# Side-chain changes in a minibinder against Corynebacterium HypA

The target was the hydrogenase maturation factor HypA from Corynebacterium, a member of a protein family that helps deliver nickel to hydrogenases. The site covered an exposed strand near its C-terminus, the neighbouring N-terminal helix and several loops.

Target sequence: MHELSLLNGVVSKVDEVAQGRSVRAVGLIVGKRSGVLVDALEASWPIAQAGTVCDGASLDIEEVEATVWCPTCDSEQEIDEYFALTCPVCGTPTADLRRGQEFSLAWIDVE

The starting binder had 75 residues, with a short N-terminal strand followed by helices.

Starting sequence: QRERENLSRLQLEISFKLMLRIYKKEIRYYKERGSELAELLYEAMEEFFEENKEELSESIFEKFEEFVEFYEKLN

This is the structural model for those sequences.
Amino acid sequence: MHELSLLNGVVSKVDEVAQGRSVRAVGLIVGKRSGVLVDALEASWPIAQAGTVCDGASLDIEEVEATVWCPTCDSEQEIDEYFALTCPVCGTPTADLRRGQEFSLAWIDVE
Amino acid sequence: QRERENLSRLQLEISFKLMLRIYKKEIRYYKERGSELAELLYEAMEEFFEENKEELSESIFEKFEEFVEFYEKLN
């Protein structure tokens, strides 16, 4: 995944939402099974923000654990973000991912 | 001043594109191994699309159709 491309989209949306106000910080939510590398987002942010409404703004990333719904246990279970599409309690195969796939703009801090 | 934003449409479209990429990779992985998870993943993606399609753009509809064709070619 090209994280700079994702951040260019985020900056564009922040520009729309900020409506001319100065942006001091941008908050993202990133799921551990989103396919997005947090380190790559952080490395790309200086390039993405330069000369935009986000120039000088900090980037705050909240990571979200991956969870599945287990129909056998009738409960939500945290899983390893790699290849663990099974309930860690009972072993039931499940692809019902309830958390961990997020990539979203959660908030902006404006002046 | 921190403002929380409800950006559901943008967030939904970005998430949908990311999910499509990951689901295709995982479906291929499980299909090669004869696992029922390939079908379960396909069904989960289909359900996600159906639940949200009224909020998705035409370009996302096209990407979902490509995903359906991808799955059909694996079978």
């Amino acid at each position: 995944m090209h994280e700079l491309s994702l951040l260019n989209g985020v900056v564009s949306k922040v520009d729309e939402v900020a409506q001319g106000r100065s942006v001091r910080a941008v908050g993202l939510i990133v799921g551990k099974r989103s396919g997005v590398l947090v380190d790559a987002l952080e490395a790309s942010w200086p390039i993405a923000q330069a000369g935009t409404v986000c120039d000088g703004a900090s980037l705050d990333i909240e990571e979200v654990e991956a969870t599945v719904w287990c129909p056998t246990c009738d409960s939500e279970q945290e899983i390893d973000e790699y290849f663990a599409l099974t309930c860690p309690v009972c072993g039931t195969p499940t692809a019902d991912l309830r958390r961990g796939q997020e990539f979203s703009l959660a908030w902006i801090d404006v002046e | 001043q921190r403002e929380r934003e409800n950006l559901s449409r943008l967030q939904l479209e970005i998430s949908f594109k990311l999910m499509l990429r990951i689901y295709k990779k995982e479906i291929r992985y499980y299909k090669e191994r004869g696992s029922e998870l390939a079908e379960l993943l396909y069904e989960a993606m289909e359900e996600f699309f159906e639940e949200n399609k009224e909020e998705l753009s035409e370009s996302i509809f096209e990407k979902f159709e490509e995903f359906v064709e991808f799955y059909e070619k694996l079978n």

All structures here were modelled, and every verdict on binding is a prediction from the computed interface rather than a measurement. A script chose the changes, all of them in the binder. Each candidate was built from and compared with the template, meaning the best design up to that point.

## 1. p.Tyr30His

With p.Tyr30His, predicted affinity was much lower. Binder Tyr30, in the first helix, had rested against Leu85 in a target loop, and the histidine version could not be placed on the target reliably. Histidine is smaller and more polar, so it may have covered the leucine less well, though no trustworthy new contacts were available to check that. Tyr30 stayed.

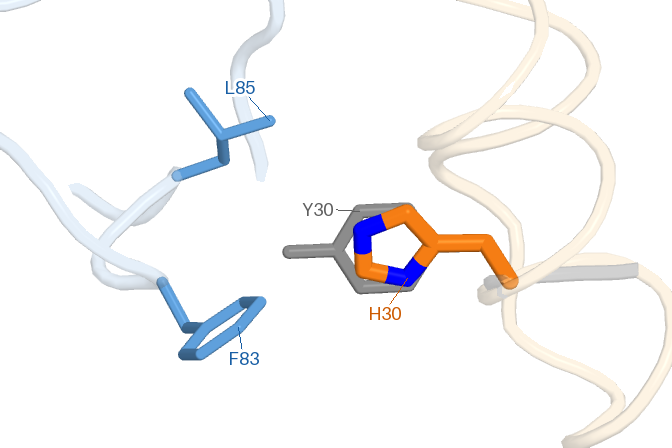
p.Tyr30His near target Phe83 and Leu85, with the candidate laid onto the earlier design's pose, the old side chain in gray, the new one in orange and target residues in blue. Only one of the repeated predictions is pictured each time, with dashes for its possible hydrogen bonds; the text follows the consensus of the predictions, so the two can differ.

## 2. p.Leu41Ile

The change p.Leu41Ile lowered predicted affinity. From the second helix, binder Leu41 had contacted target Leu85 and Ala95, whereas the candidate's binding mode was uncertain. Isoleucine is similarly hydrophobic, but it branches closer to the backbone and is somewhat less suited to a helix. Shape therefore seemed to matter here, and the template kept leucine.

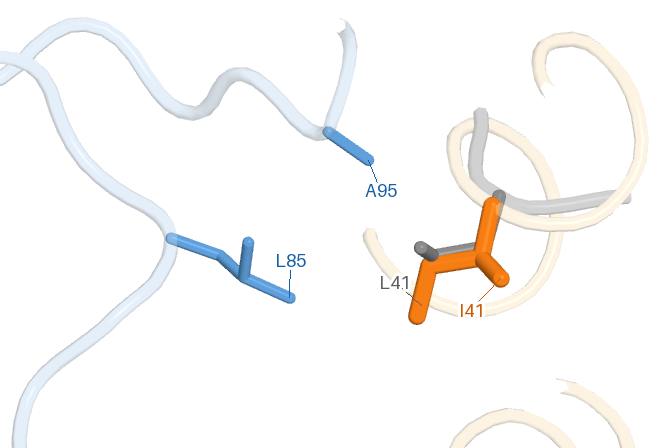
p.Leu41Ile beside target Leu85 and Ala95.

## 3. p.Arg21Trp

Predicted affinity fell sharply with p.Arg21Trp. Binder Arg21, in the first helix, had lain against target Met1 and hydrogen-bonded to the backbone of target Gly35. The tryptophan candidate gave no dependable complex. A bulky, rigid ring may have fitted poorly where a flexible chain had reached a backbone carbonyl. The change was discarded.

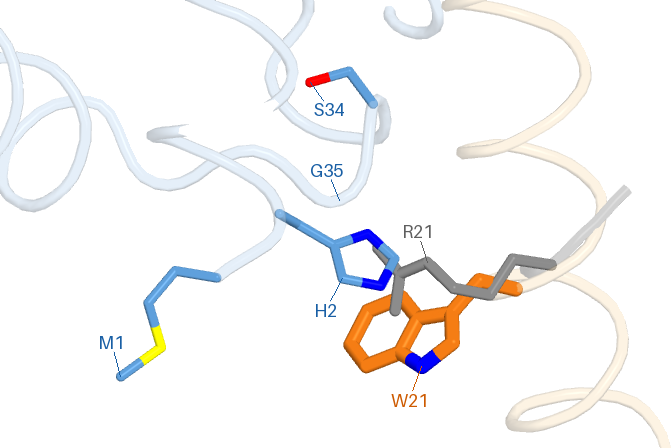
p.Arg21Trp with target Met1, His2, Ser34 and Gly35.

## 4. p.Ile22Met

For p.Ile22Met, predicted affinity was essentially unchanged. Both residues at this first-helix position touched target Gly35, while binder Leu7 lost its contact with target Leu105. Glycine offers little besides backbone, so one nonpolar side chain was probably about as useful as the other. The template retained Ile22.

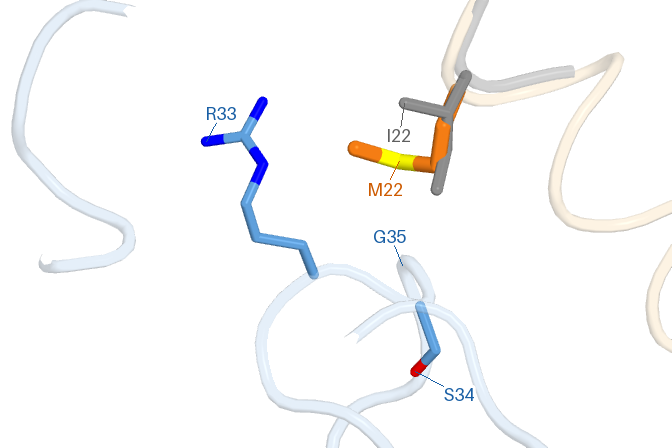
p.Ile22Met next to target Arg33, Ser34 and Gly35.

## 5. p.Gln11Val

The p.Gln11Val candidate had lower predicted affinity. Binder Gln11, early in the first helix, had leaned on target Ser104 and hydrogen-bonded to the backbone of target Leu105. With valine, the position of the binder was in doubt. Valine's side chain cannot form that bond, and it may have left a polar group on the target strand without a partner. Glutamine was kept.

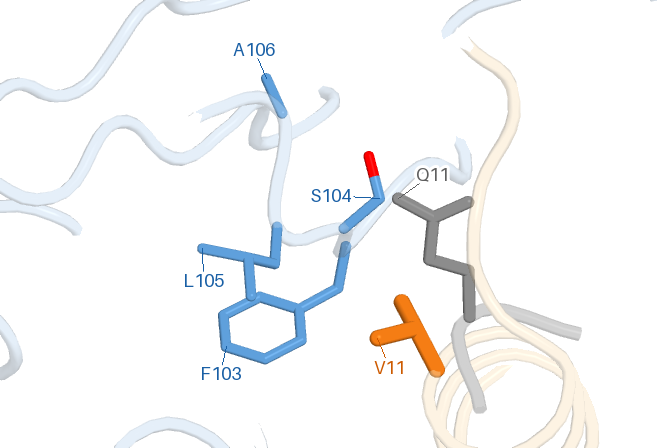
p.Gln11Val, laid onto the earlier design's pose, with target Phe103, Ser104, Leu105 and Ala106.

## 6. p.Leu41Asp

Introducing p.Leu41Asp made predicted affinity far lower. It removed the leucine that had met target Leu85 and Ala95, and no convincing arrangement of the complex emerged. Burying a short, charged side chain against nonpolar residues is costly, which would explain a larger drop than with isoleucine. Together, the two substitutions suggested that this spot needed both hydrophobicity and a leucine-like shape. Leu41 remained.

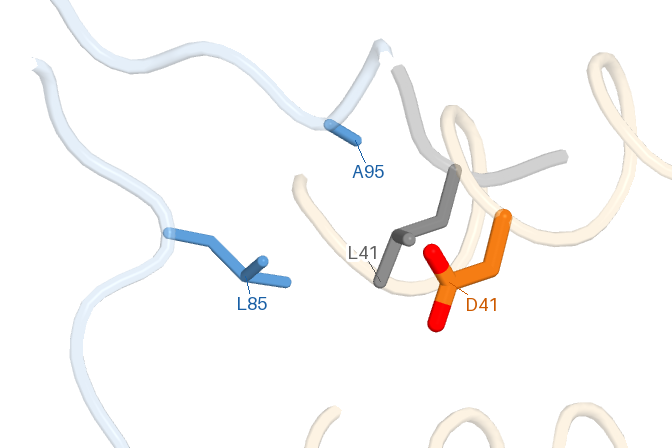
p.Leu41Asp facing target Leu85 and Ala95.

## 7. p.Ser15Leu

Predicted affinity went down with p.Ser15Leu. Binder Ser15, in the first helix, had only grazed target Gln101 and Phe103, and the leucine version had no well-defined placement. So faint an original contact did little to explain the loss. One possibility is that a larger, wholly nonpolar side chain was a poor fit against this stretch of the target. The template kept serine.

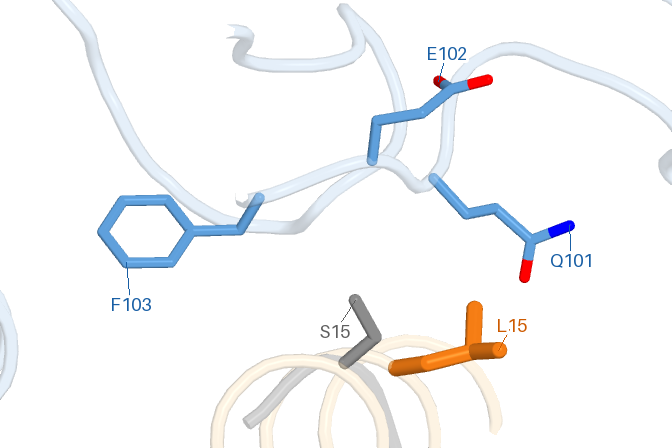
p.Ser15Leu near target Gln101, Glu102 and Phe103.

## 8. p.Arg2Gln + p.Ala44Glu

Together, p.Arg2Gln + p.Ala44Glu gave much lower predicted affinity. Binder Arg2, in the short strand, had lain against target Trp107, and binder Ala44, in the second helix, had just brushed target Ala95. The candidate's modelled complex was unreliable.

Arginine can interact favourably with an aromatic ring, and both changes made the binder more negative against an acidic target. Either effect could have contributed, but neither change was tested alone, so the loss could not be assigned. Both were dropped.

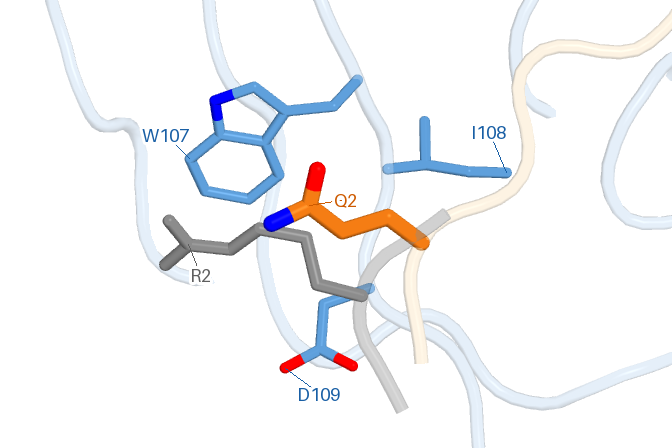
p.Arg2Gln with target Trp107, Ile108 and Asp109.

## 9. p.Glu3Ile

With p.Glu3Ile, predicted affinity was higher. In the binder strand, Glu3 had formed a salt bridge with target Arg21, touched target Val110 and paired through its backbone with target Ile108. Isoleucine gave up the salt bridge, kept the backbone pairing and nestled against target Val17, Ile108 and Val110.

Elsewhere, binder Gln1 gained contact with target Val110, binder Ile22 reached target Tyr82, and binder Glu26 hydrogen-bonded to the backbone of target Phe83. Binder Glu5 lost its backbone bond with target Ala106.

Isoleucine favours strands, and covering this hydrophobic patch was apparently worth more than the salt bridge. This candidate became the template.

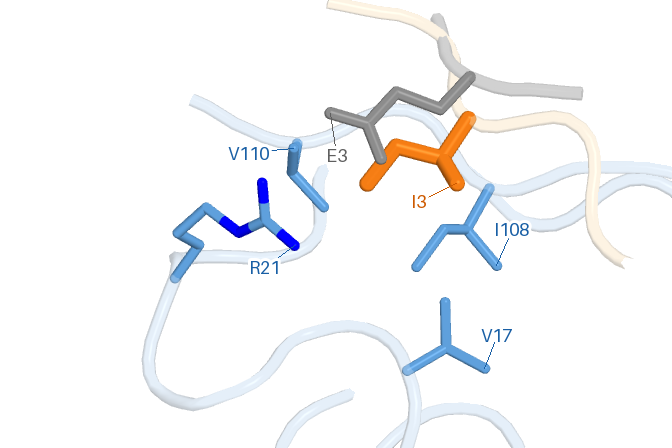
p.Glu3Ile among target Val17, Arg21, Ile108 and Val110.

## 10. p.Tyr29Phe

The change p.Tyr29Phe left predicted affinity about where it was. Binder Tyr29, in the first helix, had rested on target Phe83, and phenylalanine did the same. The ring presumably supplied the contact, with little help from the hydroxyl. Tyr29 stayed in the template.

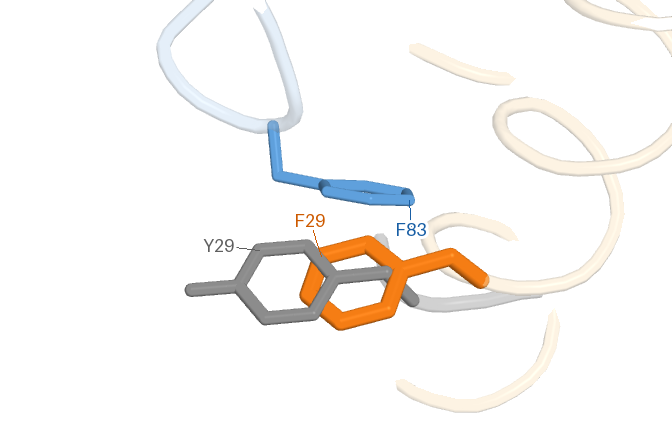
p.Tyr29Phe against target Phe83.

## 11. p.Met19Arg

Predicted affinity rose with p.Met19Arg. Methionine and arginine at this first-helix position both lay against target Gln101, so the contacts did not explain the gain. Arginine may have preserved the fit of a long side chain while adding a charge suited to the acidic target, but no new salt bridge appeared. Arg19 was carried forward.

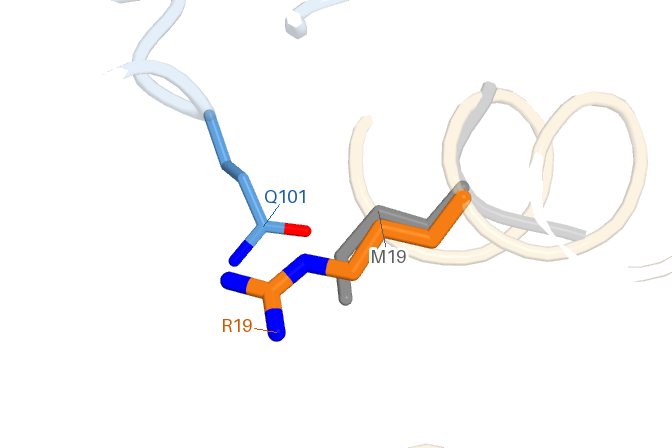
p.Met19Arg beside target Gln101.

## 12. p.Leu10Phe + p.Ile22Asn

The pair p.Leu10Phe + p.Ile22Asn produced higher predicted affinity. Both positions were in the first helix. Binder Leu10 had touched target Lys13 in the starting design but made no consistent contact in this template. Phenylalanine reached target Gly9, Val10, Lys13 and Leu105. Binder Asn22 replaced isoleucine's contact with target Gly35 by a hydrogen bond to the backbone of target Ser34.

In addition, binder Arg2 met target Asp109, and the backbone of binder Asn6 hydrogen-bonded to target Lys13.

The ring plausibly filled space left by the glycine in the target helix, while the amide suited the loop's exposed backbone. Their separate contributions were unknown, and both entered the template.

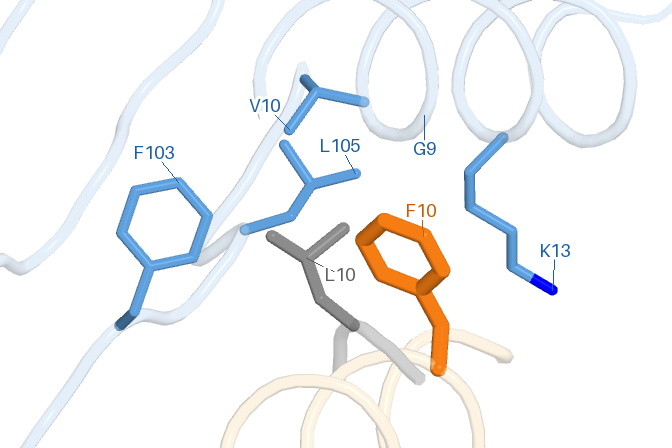
p.Leu10Phe with target Gly9, Val10, Lys13, Phe103 and Leu105.

## 13. p.Glu5Ile

For p.Glu5Ile, predicted affinity came out higher. Binder Glu5, in the loop just after the strand, no longer had a regular partner on the target. Isoleucine contacted target Val17, Leu105, Ala106 and Trp107, and it restored the backbone pairing with Ala106 seen in the starting design.

Binder Tyr30 also gained a hydrogen bond to the backbone of target Leu85. Meanwhile, binder Arg2, Ile3 and Arg4 lost contact with target Asp109, Val17 and Trp107, respectively.

As at binder position 3, a branched hydrophobic residue seemed to suit the surface between the target's strand and helix better than glutamate. Ile5 joined the template.

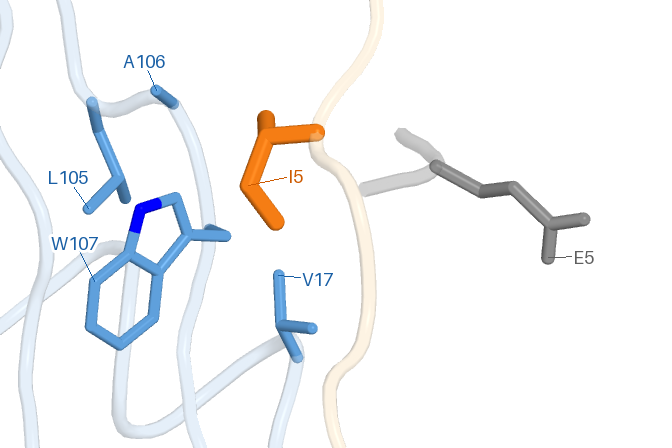
p.Glu5Ile among target Val17, Leu105, Ala106 and Trp107.

## 14. p.Leu40Gln + p.Ala44Phe

Predicted affinity held roughly level with p.Leu40Gln + p.Ala44Phe. In the second helix, binder Leu40 had touched target Pro93, whereas glutamine lay against target Ala95 and hydrogen-bonded to its backbone. Binder Phe44 reached target Ala95 and Asp96, where alanine had only skimmed Ala95. Binder Leu37 gained contact with target Ala95, and binder Glu36 lost target Pro93.

Contact thus shifted along the target loop, and the gains may simply have offset the losses. Neither change was kept.

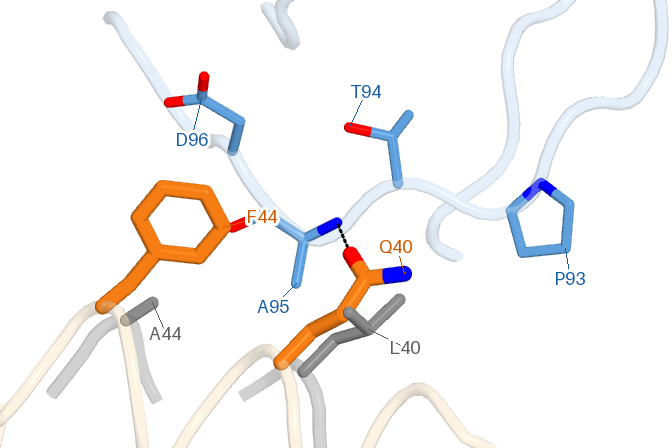
p.Leu40Gln + p.Ala44Phe along target Pro93, Thr94, Ala95 and Asp96.

## 15. p.Glu46Arg

With p.Glu46Arg, there was no appreciable difference in predicted affinity. Neither residue at this second-helix position engaged the target consistently. Adding positive charge away from the interface was evidently not enough to help, and Glu46 remained.

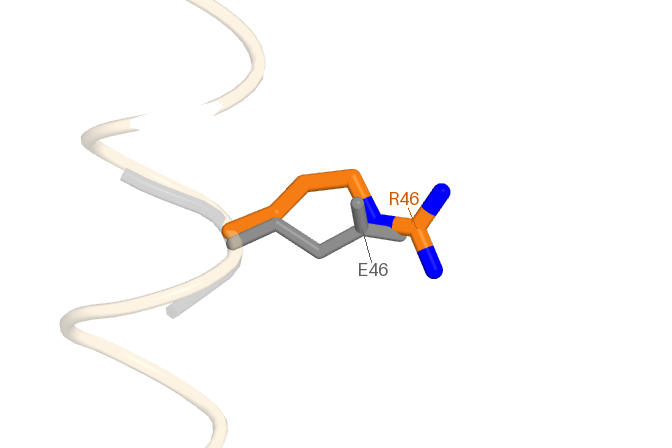
p.Glu46Arg, with no target residue close enough to be drawn.

## 16. p.Leu40Gln + p.Phe70Leu

The combination p.Leu40Gln + p.Phe70Leu had about the same predicted affinity as the template. Binder Gln40 again traded leucine's contact with target Pro93 for a hydrogen bond to the backbone of target Ala95. As before, binder Leu37 gained target Ala95 and binder Glu36 lost target Pro93. Binder position 70, in the third helix, stayed clear of the target with either residue.

The repeated pattern suggested that glutamine at position 40 was a roughly even exchange, although it was never tested alone. The template was left as it was.

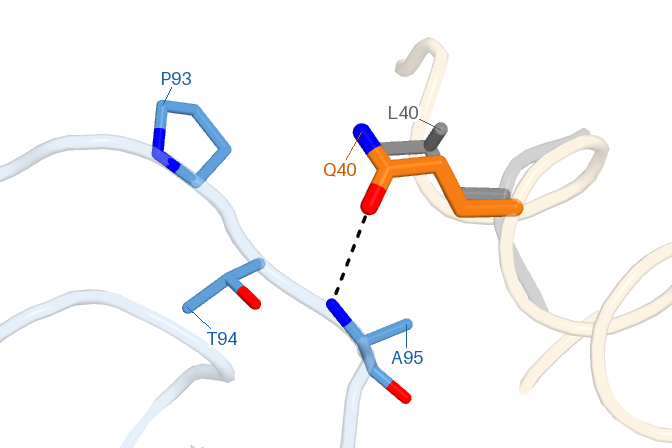
p.Leu40Gln near target Pro93, Thr94 and Ala95.

## 17. p.Ser15Asn

Predicted affinity was little changed by p.Ser15Asn. Binder Ser15 had no persistent contact in this template, while asparagine hydrogen-bonded to the backbone of target Phe103. The bond may only have replaced one with water. Leucine had fared worse here on an earlier template, so the position appeared to prefer small polar residues. Serine was retained.

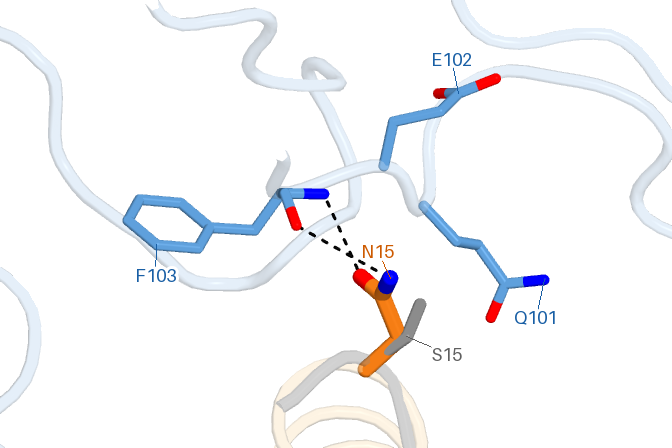
p.Ser15Asn with target Gln101, Glu102 and Phe103.

## The resulting design

The best design overall was candidate 13, carrying p.Glu3Ile + p.Glu5Ile + p.Leu10Phe + p.Met19Arg + p.Ile22Asn. Its predicted affinity was much higher than that of the starting binder, and its interface was modelled with confidence.

Final sequence: QRIRINLSRFQLEISFKLRLRNYKKEIRYYKERGSELAELLYEAMEEFFEENKEELSESIFEKFEEFVEFYEKLN

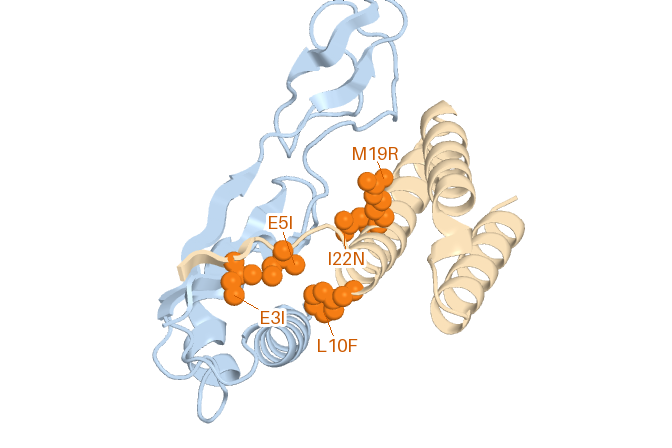
The whole final complex, with the target in pale blue, the binder in pale orange and the side chains that differ from the start as orange spheres.

## What this target wants from a binder

At the binder's N-terminus, the predictions favoured backbone pairing with target Ala106, Ile108 and Val110, backed by branched hydrophobic side chains. Isoleucine outperformed glutamate at both positions 3 and 5, even at the cost of a salt bridge. Binder Arg2 stayed against target Trp107.

Along the first helix, the favoured design mixed nonpolar and polar contacts. Binder Phe10 lay against target Gly9 and Lys13, and binder Ile14 and Leu18 covered target Phe103. Binder Gln11, Asn22 and Tyr30 hydrogen-bonded to the backbone of target Leu105, Ser34 and Leu85, respectively, with the caveat that Phe10 and Asn22 were only tested together. Binder Arg19 and Tyr23 met target Gln101, and binder Glu26 formed a salt bridge with target Arg33.

In the second helix, the predictions favoured leucine at position 41, against target Leu85 and Ala95. Binder Leu37 and Leu40 covered more of the same loop region, although position 40 appeared to tolerate glutamine.

The changes to avoid, by these predictions, were valine at binder position 11, leucine at 15, tryptophan at 21, histidine at 30, isoleucine or aspartate at 41, and p.Arg2Gln + p.Ala44Glu as a pair. None of those candidates gave a reliable complex, so the reasons remained inferences. A new hydrogen bond did not by itself ensure higher predicted affinity, and the most readily explained gains came from placing hydrophobic side chains between the target's strand and helix.